The target is a DinB-like domain-containing protein from Bacillaceae.

Target sequence: MEKQNILLHYEQSIQWVQKLETLSEEQWRTPIKEGKWSIAEIIGHLIPWDMFIIKDRMPYFFKDIDLPKGPDAQALNDQAASESRVRTKEETIERFADTRKTLLSALQEMNDDLWSKELIIGKSTLSLAAYFQGMVEHDNHHFEQIKNVI

Starting minibinder: SPSGLTPEAEKEFREYAEGMLEYVMSVVAGYEKETVELVEELAKKIAENLLRGEVNLEEYEEIISKMPPPARRRAKEMVRKMKEAFERIKRKSQ

This is the structural model for those sequences.
């Protein structure tokens, strides 16, 4: 149940972001509010966070160890925003979709019984399902920001 | 120590606080810069207040109120767990 709702979100997010190709360049590049990210930067910053999960979290999920420390969040977010400002809209959306399809495929291959198992992060625990529900909430926070300005 | 902790217990608590920040960052690091900064500020204030023998719930709620709802939930979890860990470590060191 939780697994299927998470997978459905990831699948639907790819399709929804791909529809953003119809935005004008002005819509894509204008900050959603003064001093905030543009749609380009919002979508663009999801790419390295999906890559971090794929490369630096997923290989370690069930090794009974504290998961590798996350990157410096501000440095990663700043770099992603900078890269998004020089990429075309089409390239950003393509990179998002390709990366997220990789993540979705890996999640689909995880056995159902793993989704209730606990991950160790910073000597605290949460289930695999709770971890990805947090990622779903993060996505939806940003998707709502975009919806409010398109 | 104003908190009543031995040096070893204080080290243990500071390591726990760092782990707690890492845990919260695992789900909030991709939020806006302001949200990430608020989470870092909150973690620091909770830890330093506890090590001084203090708790300032009004200050914590002020910081938390500036976050988007999913981040608020994780921040409130951080406050609760750090307080619980501090008391556990303090009892163990006595």
């Amino acid at each position: 149940m939780e697994k299927q709702n998470i997978l459905l979100h990831y699948e639907q997010s790819i399709q929804w972001v791909q529809k953003l190709e119809t935005l004008s360049e002005e819509q894509w590049r204008t900050p959603i509010k003064e001093g905030k990210w543009s749609i380009a930067e919002i979508i663009g910053h999801l790419i390295p966070w999906d890559m971090f999960i794929i490369k630096d979290r997923m290989p370690y999920f069930f090794k009974d160890i504290d998961l590798p420390k996350g990157p410096d969040a501000q440095a990663l977010n700043d770099q992603a925003a900078s890269e998004s400002r020089v990429r075309t809209k089409e390239e950003t959306i393509e990179r998002f979709a390709d990366t997220r399809k990789t993540l979705l495929s890996a999640l689909q291959e995880m056995n159902d019984d793993l989704w209730s198992k606990e991950l160790i992060i910073g000597k605290s625990t949460l289930s695999l399902a709770a971890y990805f529900q947090g990622m779903v909430e993060h996505d939806n926070h940003h998707f709502e920001q975009i919806k409010n300005v398109i | 120590s104003p908190s009543g902790l031995t040096p070893e217990a204080e080290k243990e608590f500071r390591e726990y606080a760092e782990g707690m920040l890492e845990y919260v960052m695992s789900v909030v690091a991709g939020y806006e810069k302001e949200t990430v900064e608020l989470v870092e500020e909150l973690a620091k204030k909770i830890a330093e207040n506890l090590l001084r023998g203090e708790v300032n719930l009004e200050e914590y709620e002020e910081i938390i109120s500036k976050m988007p709802p999913p981040a608020r939930r994780r921040a409130k979890e951080m406050v609760r767990k750090m307080k619980e860990a501090f008391e556990r470590i303090k009892r163990k060191s006595q």

All structures and changes in binding described here were predicted, not measured.

The first step was P68→S, in a binder loop where proline packed against target H141. With this mutation, binding would probably be compromised. Serine hardly reached H141, and binder P70 lost its packing on target E137. The rigid ring may have both supplied contact surface and positioned the next helix.

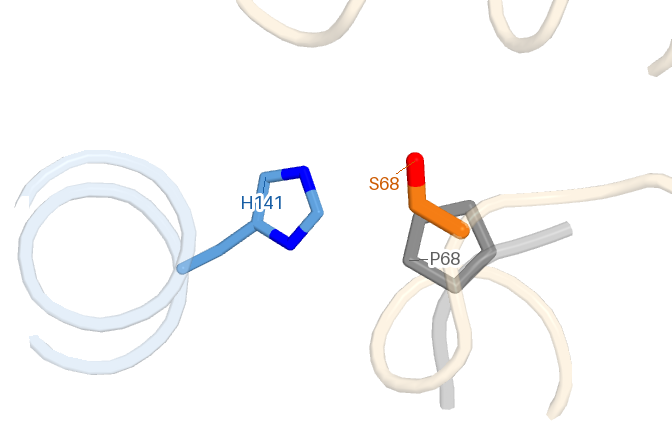
P68→S beside target H141, with the old side chain in gray, the new one in orange and target residues in blue. Dashes in these pictures mark polar contacts in a single prediction; some don't hold up in repeat predictions, and the text doesn't count them.

Y31→H replaced a binder loop residue lying against target H138 and H141. The variant was predicted to be a far weaker binder than the working design. Histidine touched the same residues, so contacts alone did not explain the drop; tyrosine's larger ring may suit this histidine-rich patch better.

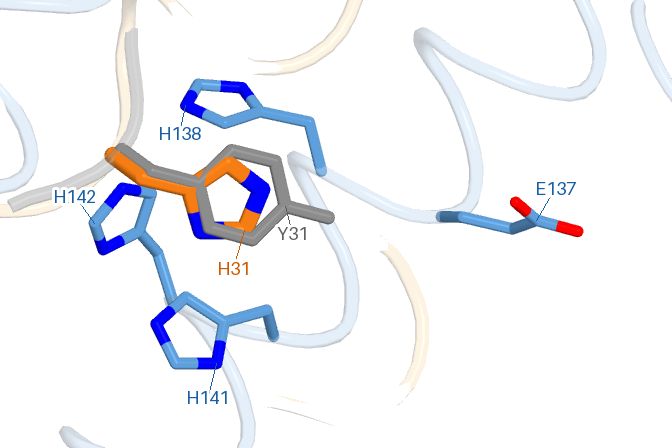
Y31→H with target E137, H138, H141 and H142.

In the binder's first helix, E22→I removed a glutamate that formed a salt bridge with target R57, hydrogen-bonded to the G70 backbone and packed on K69 and G122. The variant behaved in the model much like the working design. Isoleucine kept only the packing, suggesting that the polar contacts were worth little overall.

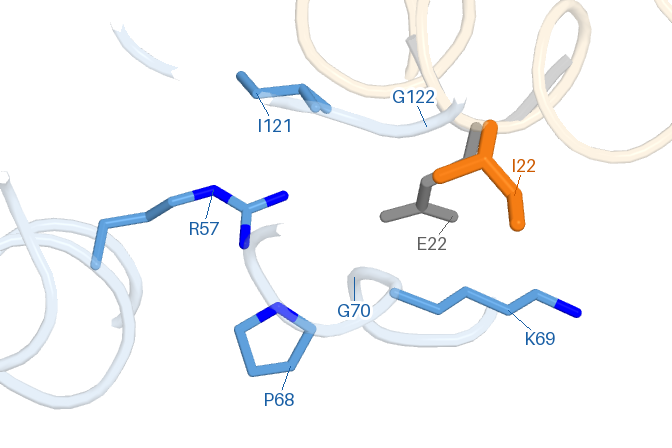
E22→I with target R57, K69, G70 and G122.

A29→G changed a binder loop residue that packed on target W49 and hydrogen-bonded through its backbone to N77. With it, the previous design was predicted to be outperformed, and the variant became the working design. Glycine kept the hydrogen bond but gave up the packing. It may have relieved crowding or allowed a more favorable backbone turn.

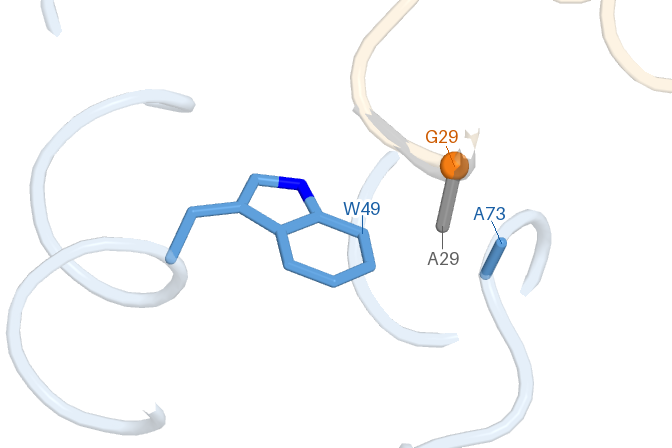
A29→G with target W49 and A73.

V55→P altered a binder loop position with no lasting target contact. Relative to the working design, it probably bound about the same and was not kept. Proline also stayed clear of the target, and the loop apparently tolerated its stiffness.

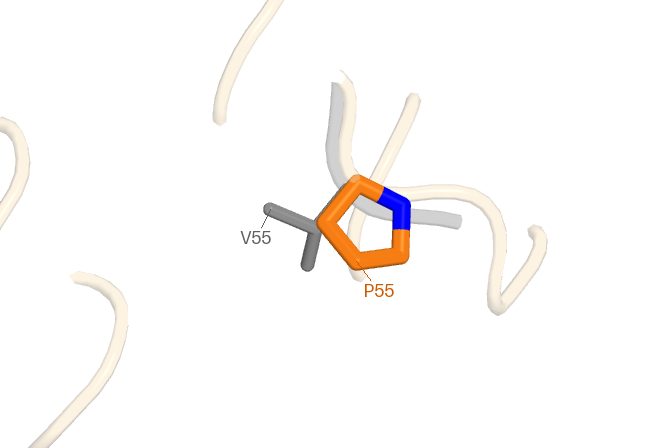
V55→P, with no target residue near enough to be drawn.

V36→I enlarged a side chain in the binder's second helix that rested on target Q74. Binding would probably be little affected, and valine stayed. Isoleucine rested on Q74 too, and although contacts shifted elsewhere, there seemed to be room for one extra carbon.

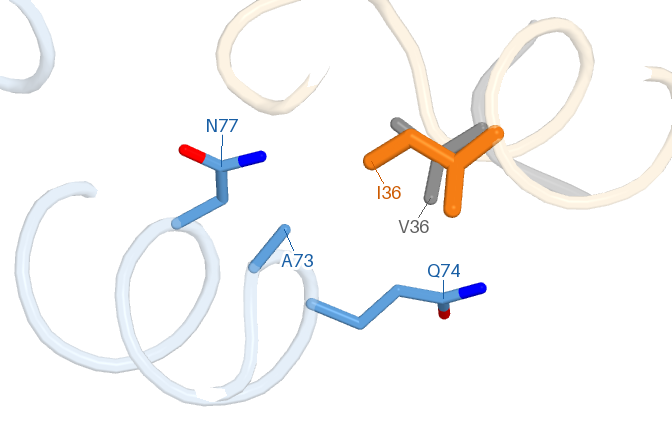
V36→I with target A73, Q74 and N77.

G29→Y put an aromatic ring where the binder's glycine offered just a backbone hydrogen bond to target N77. This variant was a much weaker binder in the prediction. Tyrosine kept that bond and packed on target W49, G70 and A73, but binder V27 lost contact with target G134, and binder K33 lost its backbone bond to target Q74. Making room for the ring may have displaced its neighbors.

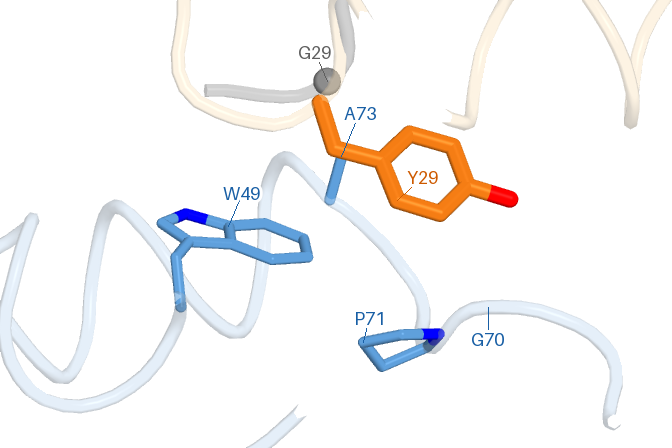
G29→Y with target W49, G70, P71 and A73.

E22→D shortened the binder glutamate that reached target R57, K69, G70 and G122. It behaved as a computed equivalent of the working design and was set aside. Aspartate retained the K69 and G70 contacts, while binder S26 picked up a hydrogen bond to target R57. As with isoleucine, the salt bridge appeared dispensable.

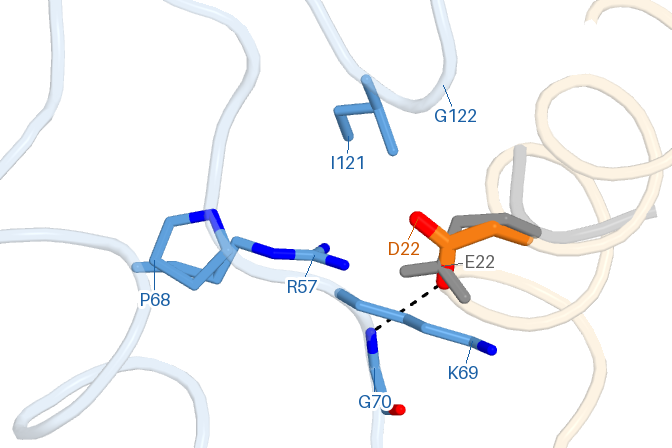
E22→D with target R57, K69, G70 and G122.

K33→L, in the binder's second helix, replaced a lysine whose backbone hydrogen-bonded to target Q74. The working design was expected to remain the better binder. Leucine packed on Q74 without that bond, and a hydrophobic group was perhaps a poor trade beside a polar amide.

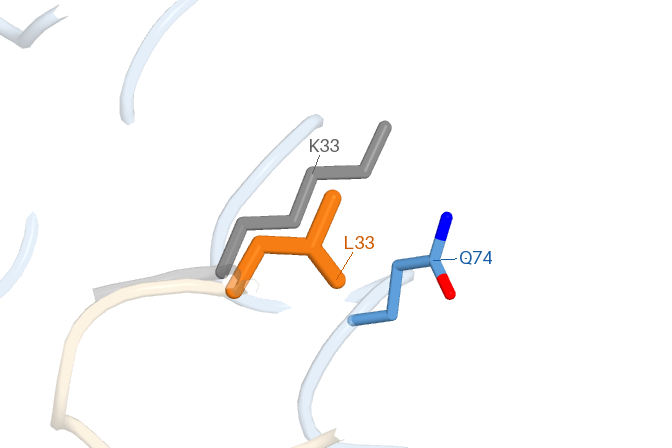
K33→L with target Q74.

G29→L revisited the binder glycine bonded to target N77. Relative to the working design, it probably bound far worse. Leucine packed on target W49 and A73 but lost the N77 bond, and binder E22 and K33 lost polar contacts too. Alanine, tyrosine and leucine had all touched W49 and all trailed glycine, suggesting that this loop fitted best without a side chain here.

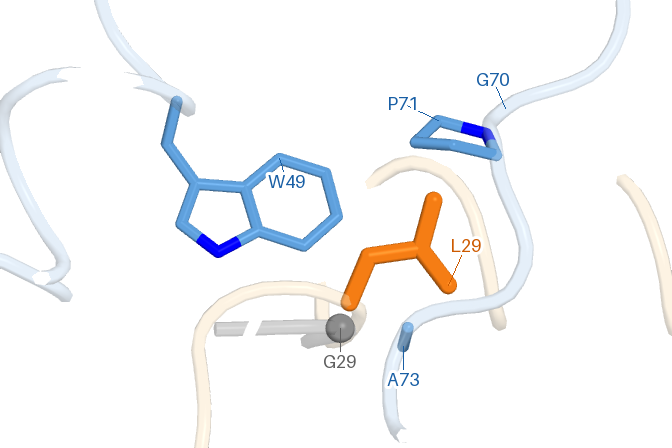
G29→L with target W49, G70, P71 and A73.

E32→R reversed the charge of a binder loop residue that hydrogen-bonded to target H141 and Q145 and packed on H141. Binding would probably be severely compromised. Arginine lay instead against target K36 and W37, bonding to the G35 backbone. Losing the original bonds and bringing positive charge near K36 likely both hurt.

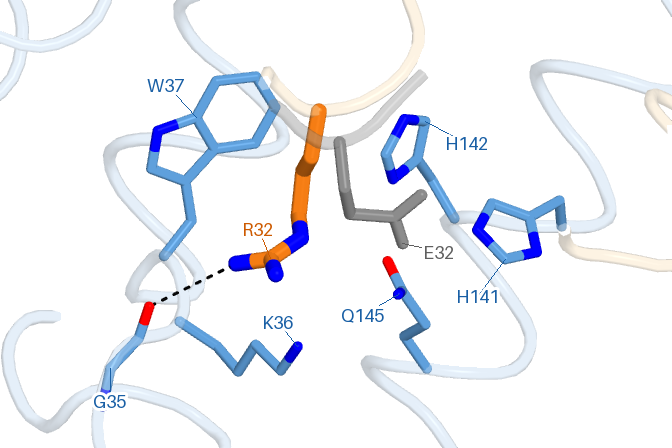
E32→R with target G35, K36, W37, H141 and Q145.

E32→D kept the charge but shortened the binder side chain that bonded to target H141 and Q145. The variant was a weaker predicted binder than the working design. Aspartate made neither bond and only grazed target K36 and W37. Charge alone was apparently insufficient without glutamate's reach.

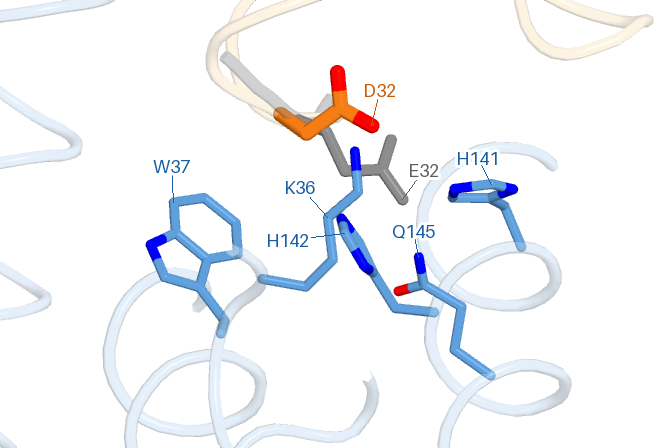
E32→D with target K36, W37, H141 and Q145.

G19→D added a side chain in the binder's first helix, where glycine only brushed target I121 and G122. It behaved as the working design's equal in the model and was not adopted. Aspartate packed on target G122 and K123 and formed a salt bridge with K123, but binder E22, V27 and K81 lost contacts, possibly cancelling the gain.

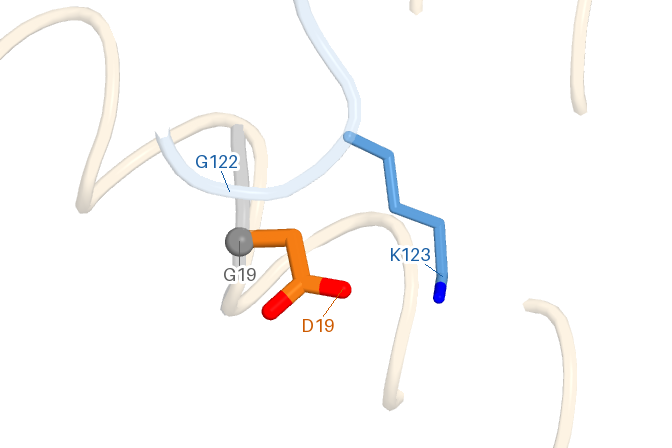
G19→D with target G122 and K123.

Y23→F removed the hydroxyl from a ring in the binder's first helix that packed on target I121, S124 and L126. The variant was predicted to outperform the working design and took its place. Phenylalanine kept those partners, while binder G19 gained a backbone hydrogen bond with target K123 and binder M20 settled against target S124. Binder V27 loosened from target G134 and M135. This largely nonpolar strand surface probably preferred a ring with no hydroxyl to bury.

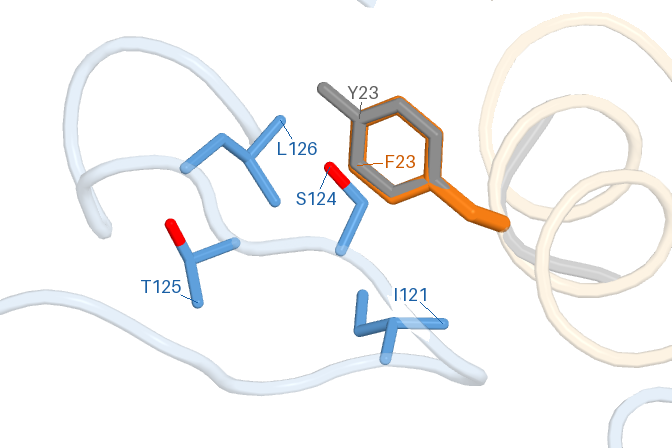
Y23→F with target I121, S124, T125 and L126.

V36→Y placed a large ring at the binder position resting on target Q74. Relative to the working design, it probably bound much worse. Tyrosine reached target A73 as well, but binder E22 and S26 lost their packing on target G122 and I121. Unlike isoleucine, it may have been bulky enough to shift the first helix.

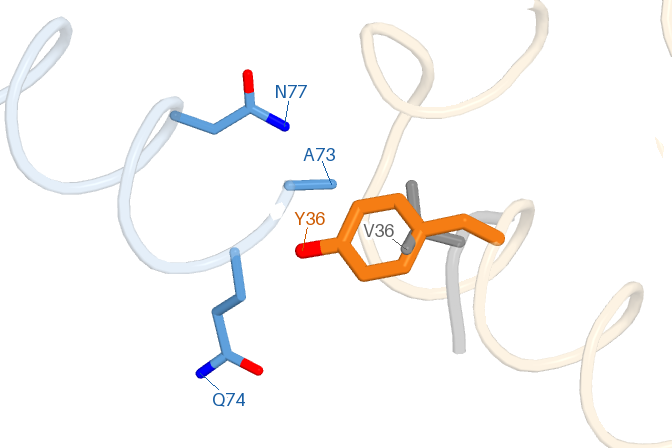
V36→Y with target A73, Q74 and N77.

V27→L lengthened a side chain in the binder's first helix that by then only skimmed target L126, G134 and M135. Binding would probably be improved, and the mutation joined the working design. Leucine packed against L126, likely extending the hydrophobic contact made by binder F23.

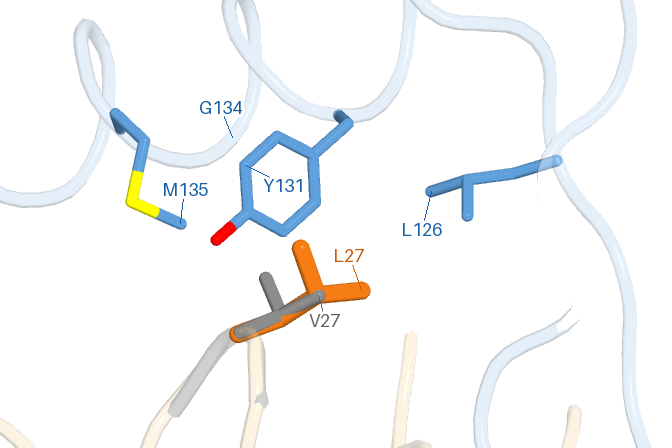
V27→L with target L126, Y131, G134 and M135.

R73→K, in the binder's fourth helix, replaced an arginine that formed a salt bridge with target E137. The variant was essentially no different in predicted binding, so arginine stayed. Lysine made the same bridge, suggesting that either positive side chain could serve.

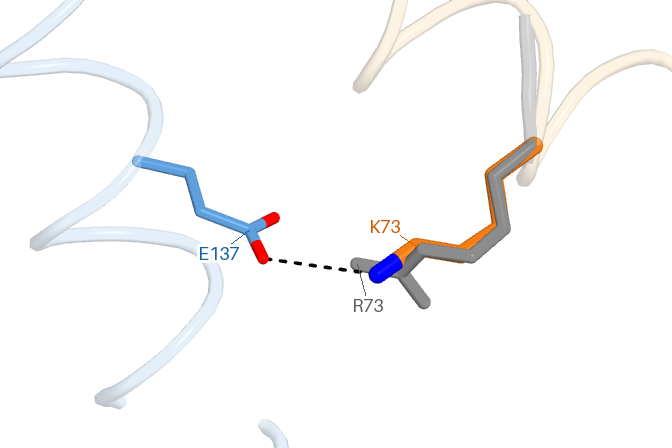
R73→K with target E137.

The best design carried Y23→F + V27→L + A29→G. It was predicted to bind far better than the starting design, with a confidently modelled interface.

Final sequence: SPSGLTPEAEKEFREYAEGMLEFVMSLVGGYEKETVELVEELAKKIAENLLRGEVNLEEYEEIISKMPPPARRRAKEMVRKMKEAFERIKRKSQ

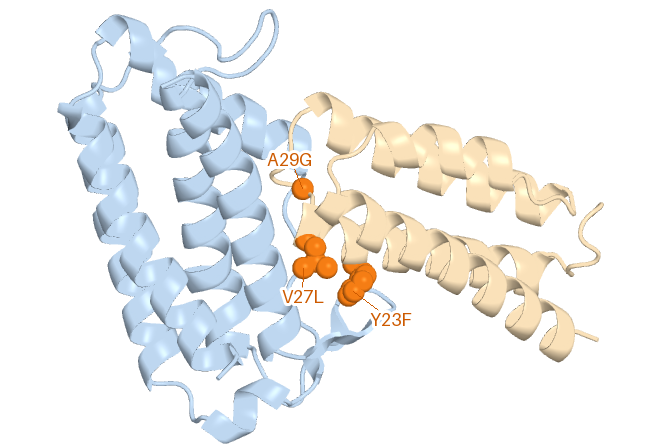
The final complex, with the target in pale blue, the binder in pale orange and the side chains that differ from the start as orange spheres.

Overall, the predictions favored hydrophobic packing on the target's strands, with binder F23 against I121, S124 and L126, and binder L27 against L126. They also favored a closely fitted binder loop: glycine at 29 bonding to target N77, the G30 backbone bonding to target H45, H138 and H142, tyrosine at 31 against target H138 and H141, and a full-length glutamate at 32 reaching target H141 and Q145. On the binder's flanks, lysine was preferred to leucine at 33 and proline to serine at 68. Valine or isoleucine suited 36, either positive residue suited 73, and positions 19, 22 and 55 tolerated the mutations tried.

The predictions disfavored bulk at binder positions 29 and 36, histidine at 31, and a shorter or positive side chain at 32. Extra local contacts brought no predicted benefit when they came at the expense of the fit elsewhere.